# Antibody variants against a DNA-binding protein

The target is a DNA-binding protein from Pseudomonadota.

Target sequence: MPTLGEKIRTLRKRQGLTLDQLALQVSASKSSIWELENKEKARPSADRIDAIAQALGVTSAFLLDDTQAEPSRKVADEAFFRKYEQLDEPVKRQLQDILEVLDRKRD

Starting antibody Fv, numbered sequentially along each of VH and VL: VH: QVQLQESGPGLVKPSQTLSLTCSFSGFSLSTVGVAVGWIRQPSGKGLEWLAHIEWNDEKDYNPSLKSRLTISKDTSKNQVSLKITSVTAADTAVYFCAHLPLLLFALVYWGQGTLVTVSS VL: DIQMTQSTSSLSASVGDRVTITCRASQSIGGYVNWYQQKPGKAVKLLIYYASRLVSGVPSRFSGSGSGTDYTLTISSLQQEDFATYFCQQGRGVFLTFGQGTKLEIK

All structures and outcomes here are computed predictions, plausible but untested by experiment.

## 1. VH L102Y and VL I29Y

Problem: VH Leu102 in CDR-H3 packs against target Lys13, while VL Ile29 in CDR-L1 only grazes target Glu70. How does tyrosine at both positions look for binding?

Solution: Very poor; predicted binding deteriorates sharply, and the starting design stays. The variant cannot be placed reliably on the target. A rigid ring may crowd Lys13, but either replacement could be responsible.

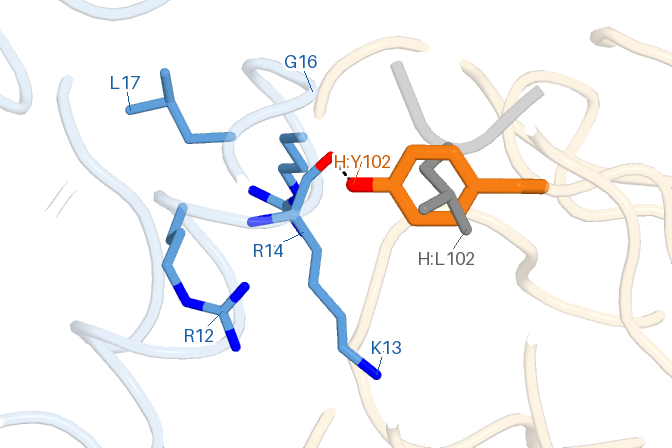
VH L102Y near target Arg12, Lys13 and Arg14, with the old side chain gray, the new one orange and target residues blue. These views use one predicted model apiece and draw its polar contacts as dashes; some don't hold up in repeat predictions, and the text doesn't count them.

## 2. VH F27L

Problem: VH Phe27 in CDR-H1 makes no lasting contact with the target. Does F27L weaken the interaction?

Solution: Yes, it greatly weakens the predicted interaction and is dropped. No dependable binding arrangement emerges. Direct contacts do not explain this; perhaps the ring supports the loop's shape from within.

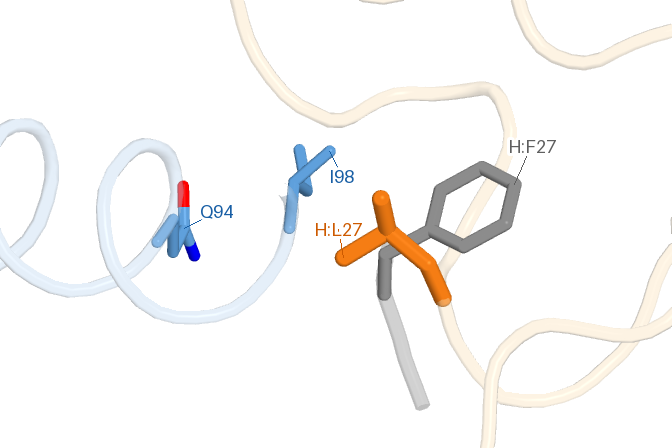
VH F27L with target Gln94 and Ile98.

## 3. VL G91N

Problem: The backbone of VL Gly91 in CDR-L3 hydrogen-bonds to target Arg14. With G91N, is binding tightened or loosened?

Solution: Greatly loosened, according to the prediction, so glycine stays. The antibody's placement becomes uncertain. Glycine fits tight spaces and adopts unusual backbone angles, and the loop may need either property to meet Arg14.

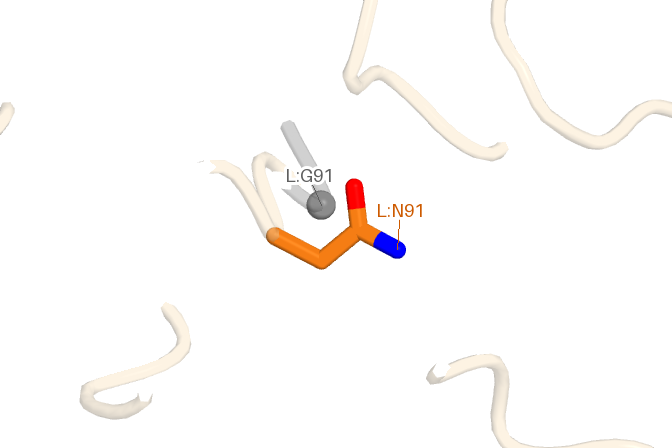
VL G91N, with no target residue near enough to draw.

## 4. VL R53K

Problem: VL Arg53 in CDR-L2 forms a salt bridge with target Asp77 but lies near the like-charged target Arg73. How does R53K look for binding?

Solution: Unremarkable, with predicted binding about unchanged, and arginine is retained. Lysine makes no persistent target contact. Losing an attraction and a repulsion together may roughly balance out.

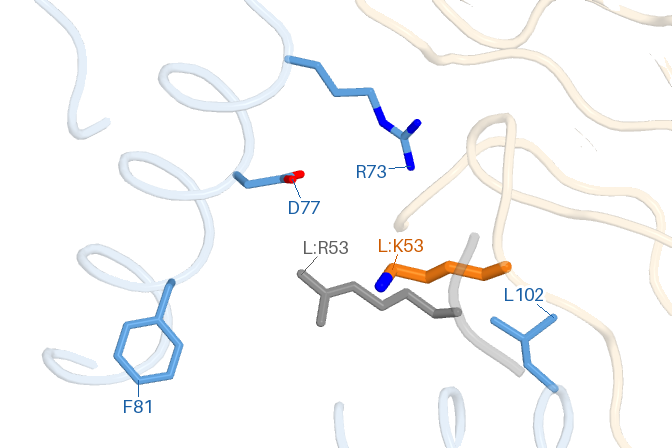
VL R53K with target Arg73, Asp77, Phe81 and Leu102.

## 5. VH F105P and VL G91L

Problem: VH Phe105 in CDR-H3 rests against target Lys13 and Arg14, and the VL Gly91 backbone bonds to that same arginine. Do F105P and G91L weaken the interaction?

Solution: Yes, the modelled interaction weakens severely, and neither is kept. No trustworthy complex results. Proline removes an aromatic surface and constrains the backbone, while leucine adds bulk where there was none; either could disturb the fit around Arg14.

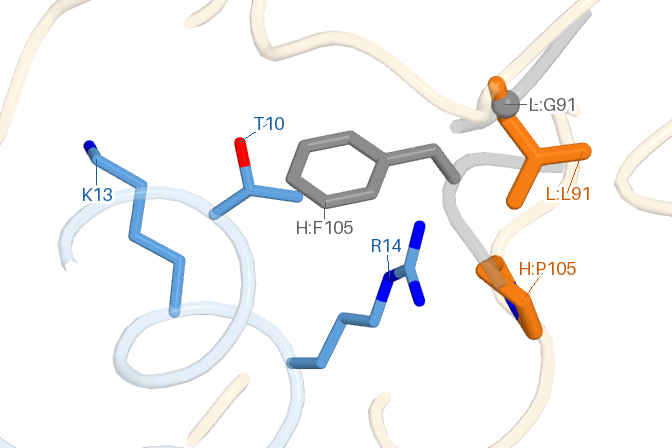
VH F105P and VL G91L, laid onto the earlier design's pose, with target Thr10, Lys13 and Arg14.

## 6. VH N56P

Problem: VH Asn56 in CDR-H2 lightly brushes target Thr18. With N56P, is binding tightened or loosened?

Solution: Loosened, by the look of the model, so asparagine remains. The new contacts are uncertain. Proline lacks a backbone hydrogen-bond donor and may distort this loop, whose acidic residues face target Arg9, Arg12 and Lys13.

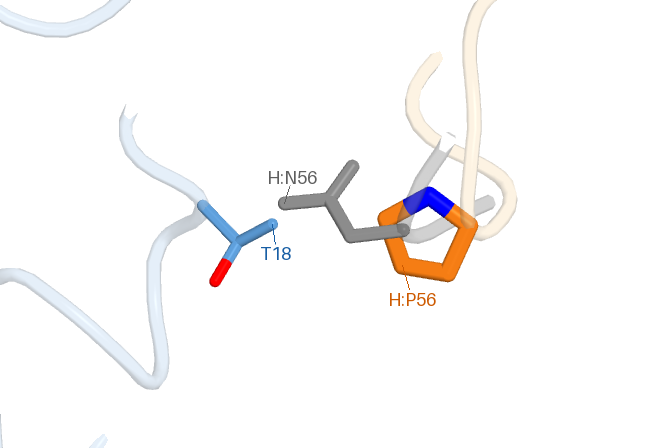
VH N56P beside target Thr18.

## 7. VH E54D

Problem: VH Glu54 in CDR-H2 lies against target Lys13 and forms a salt bridge with it. How does the shorter acid of E54D look for binding?

Solution: Promising: predicted binding improves, making this the best design so far. Asp54 keeps the salt bridge without the packing, and VH Asn56 settles against target Thr18. VH Phe105 loses its packing against Lys13, and VL Arg53 its bridge to target Asp77. The shorter side chain may hold the charge pair while letting CDR-H2 sit closer.

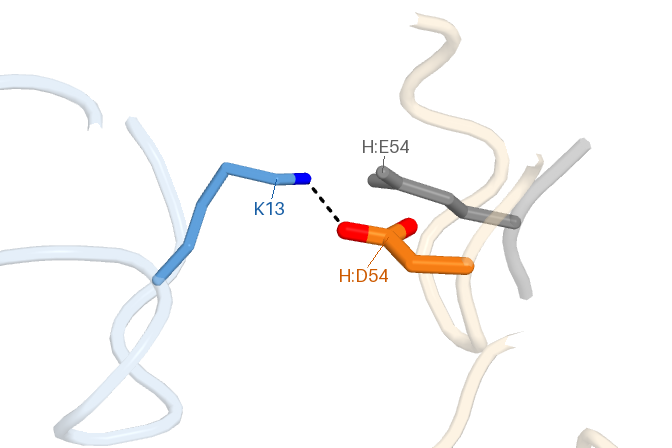
VH E54D beside target Lys13.

## 8. VH D54E and VL V94T

Problem: VH Asp54 now pairs with target Lys13, and VL Val94 in CDR-L3 packs against target Thr10 and Lys13. Does restoring glutamate, together with V94T, weaken the interaction?

Solution: Yes, the computed interaction is far weaker, so Asp54 and Val94 stay. The model finds no convincing placement. Reversing E54D probably costs something, and threonine may put a hydroxyl where a methyl group packs better, although V94T is never tested alone.

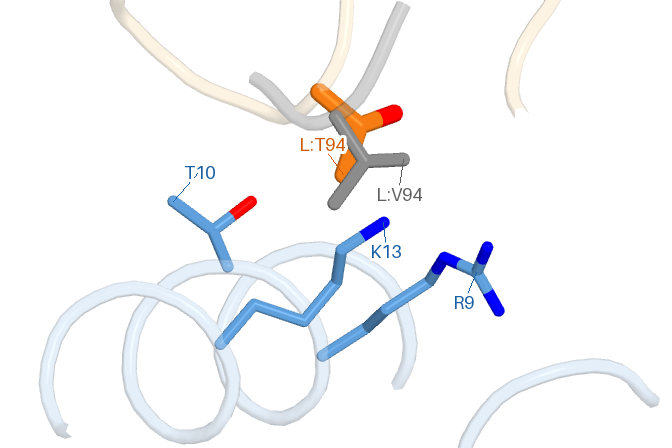
VL V94T with target Arg9, Thr10 and Lys13.

## 9. VL G93D

Problem: VL Gly93 in CDR-L3 makes only glancing contact with target Thr10 and Arg14. With G93D, is binding tightened or loosened?

Solution: Seemingly neither in the prediction, and the replacement is not kept. Asp93 hydrogen-bonds to Thr10 but approaches the like-charged target Glu6. The antibody shifts, gaining packing against target Pro2, Arg9 and Thr10, while VL Tyr32 loses its hydrogen bond to Arg14 and VL Arg92 its salt bridge to target Glu70. Gains and losses appear to cancel.

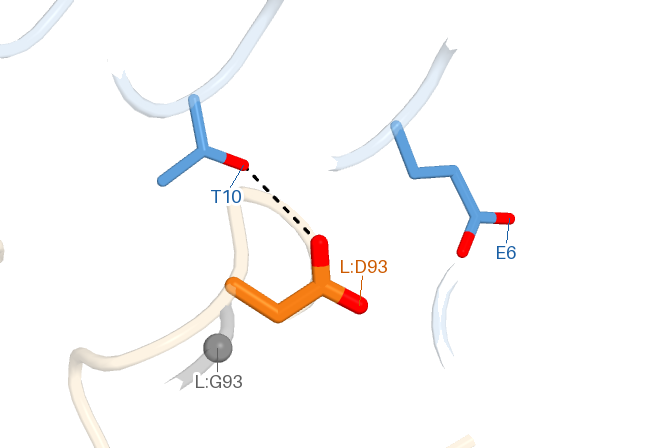
VL G93D with target Glu6 and Thr10.

## 10. VH G26D and VL G91D

Problem: VH Gly26 in CDR-H1 and VL Gly91 make backbone hydrogen bonds to target Gln94 and Arg14, respectively. How does aspartate at both positions look for binding?

Solution: Poor; modelled binding deteriorates, and both glycines stay. The bound arrangement is unclear. An acid near Arg14 might seem attractive, but either loop may depend on glycine's small size or flexibility.

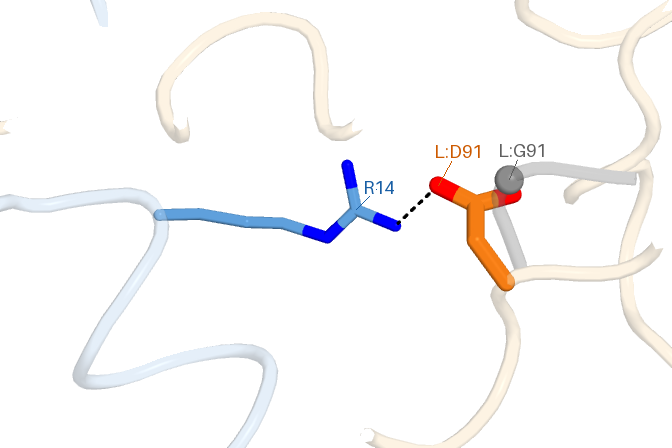
VL G91D beside target Arg14.

## 11. VH L102D and VH F105Y

Problem: In CDR-H3 of the best design so far, VH Leu102 contacts target Lys13 and VH Phe105 contacts target Arg14. Do L102D and F105Y weaken the interaction?

Solution: Yes, it is predicted to weaken greatly, and both are discarded. No reliable geometry emerges. Lysine and arginine have long hydrocarbon stems, which here may suit nonpolar partners better than an added charge or hydroxyl. The two effects cannot be separated.

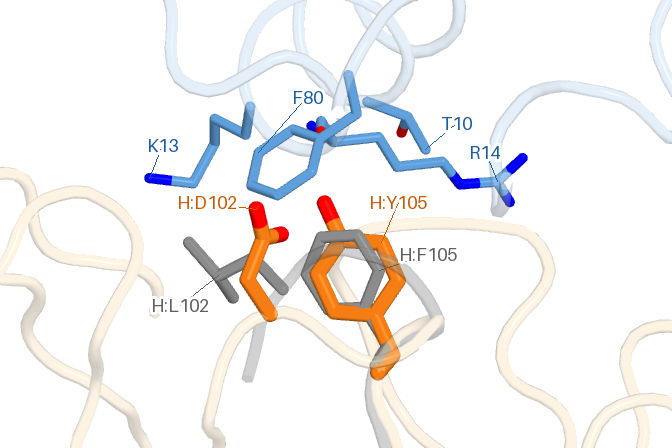
VH L102D and F105Y, laid onto the earlier design's pose, with target Thr10, Lys13, Arg14 and Phe80.

## 12. VH V34I

Problem: VH Val34 in CDR-H1 just reaches target Ile98. With V34I, is binding tightened or loosened?

Solution: Neither, as far as the model shows, and valine stays. Isoleucine has no steady hold on the target, although VH Trp55 picks up packing against target Leu17. The extra carbon seems tolerated but adds little.

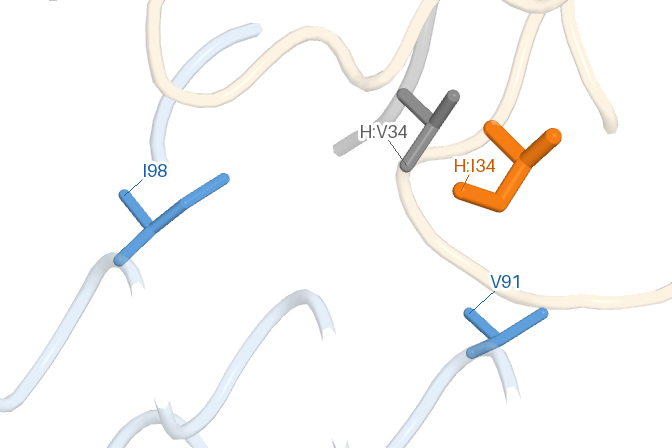
VH V34I with target Val91 and Ile98.

## 13. VH P101L and VL R92Y

Problem: VH Pro101 in CDR-H3 sits against target Ile98. VL Arg92 in CDR-L3 forms a salt bridge with target Glu70 and a backbone hydrogen bond to target Arg14. How do P101L and R92Y look for binding?

Solution: Promising: computed binding improves, and both enter the best design so far. The antibody shifts, with Leu101 meeting target Leu95. Tyr92 keeps the backbone bond and trades the salt bridge for packing against target Pro2 and Phe62.

VH Phe105 gains contact with target Thr10, and VL Val94 leaves target Lys13 for Arg9 and a backbone bond to Thr10. VH Thr31 loses its hydrogen bond to target Gln94, and VL Tyr49 its packing against target Leu102. Better coverage of nonpolar surface may explain the gain, but neither replacement can be credited alone.

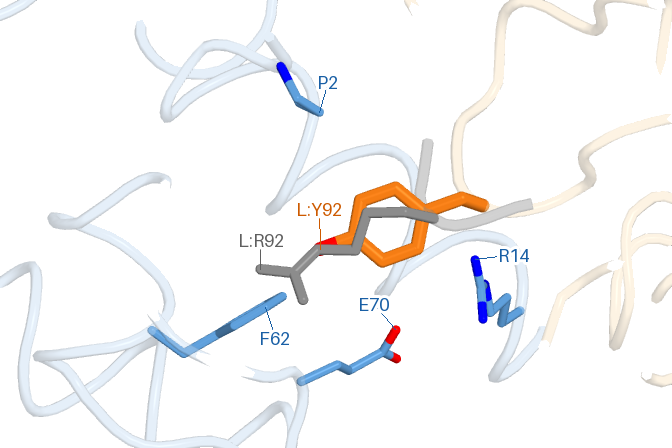
VL R92Y with target Pro2, Arg14, Phe62 and Glu70.

## 14. VL G93I

Problem: VL Gly93, now beside VL Tyr92, only skims target Thr10 and Arg14. Does G93I weaken the interaction?

Solution: No, the predicted interaction tightens, and this becomes the best design so far. Ile93 packs against target Pro2, the antibody shifts, and VL Val94 regains contact with target Lys13. This position seems to have room for a side chain, and isoleucine, unlike the earlier aspartate, supplies nonpolar surface without putting a negative charge near target Glu6.

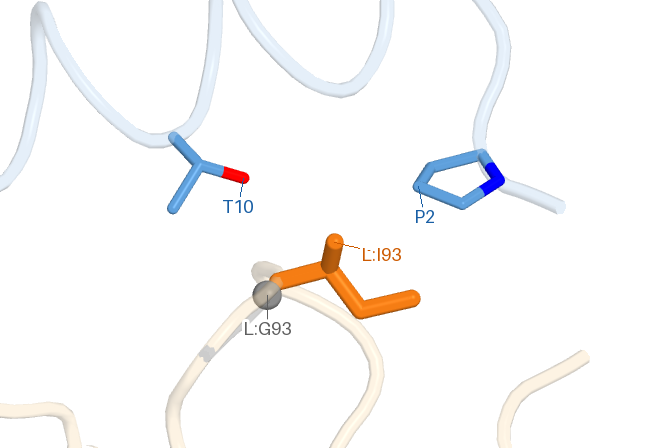
VL G93I with target Pro2 and Thr10.

## 15. VH E58Y

Problem: VH Glu58 in CDR-H2 forms salt bridges with target Arg9, Arg12 and Lys13. With E58Y, is binding tightened or loosened?

Solution: Loosened, judging by the prediction, so glutamate stays. Tyrosine packs against those basic residues and target Leu19, and hydrogen-bonds to target Glu37 and Asn38. Among other changes, VH Trp55 trades target Thr18 for Leu17, and VH Lys59 loses its backbone bond to Arg9. The added contacts apparently cannot make up for the lost charge pairing.

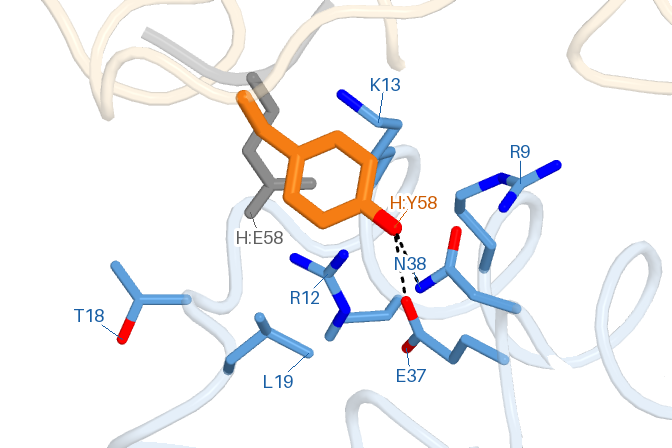
VH E58Y with target Arg9, Arg12, Lys13, Leu19, Glu37 and Asn38.

## The best design and what the target favors

The best design overall carries VH E54D and P101L with VL R92Y and G93I, and is predicted to bind far better than the start.

Its sequence: VH: QVQLQESGPGLVKPSQTLSLTCSFSGFSLSTVGVAVGWIRQPSGKGLEWLAHIDWNDEKDYNPSLKSRLTISKDTSKNQVSLKITSVTAADTAVYFCAHLLLLLFALVYWGQGTLVTVSS VL: DIQMTQSTSSLSASVGDRVTITCRASQSIGGYVNWYQQKPGKAVKLLIYYASRLVSGVPSRFSGSGSGTDYTLTISSLQQEDFATYFCQQGYIVFLTFGQGTKLEIK

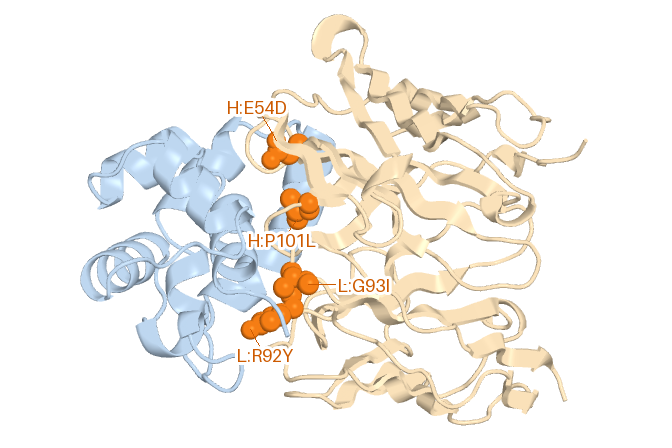
The whole final complex, with the target pale blue, the antibody pale orange and side chains that differ from the start as orange spheres.

The predictions favor a binder that meets the target's basic helix, from Arg9 to Arg14, with both charge and nonpolar packing. Acids at VH 54, 58 and 60 supply the salt bridges, with the shorter aspartate preferred at 54. VH Leu102, VH Phe105 and VL Val94 pack along the helix, while the backbone at VL 91 and 92 holds Arg14.

Around this core, the predictions favor nonpolar side chains: isoleucine at VL 93 against target Pro2 and, as a pair, tyrosine at VL 92 against target Pro2 and Phe62 with leucine at VH 101 against target Leu95. VH Leu103 and Leu104 cover target Phe80 and Ile98.

They argue against replacing VL Gly91, putting proline at VH 56, shrinking VH Phe27 to leucine, or exchanging the charge at VH 58 for a ring. Making the residues that pack along the basic helix more polar also looks unfavorable, though that evidence comes only from paired replacements.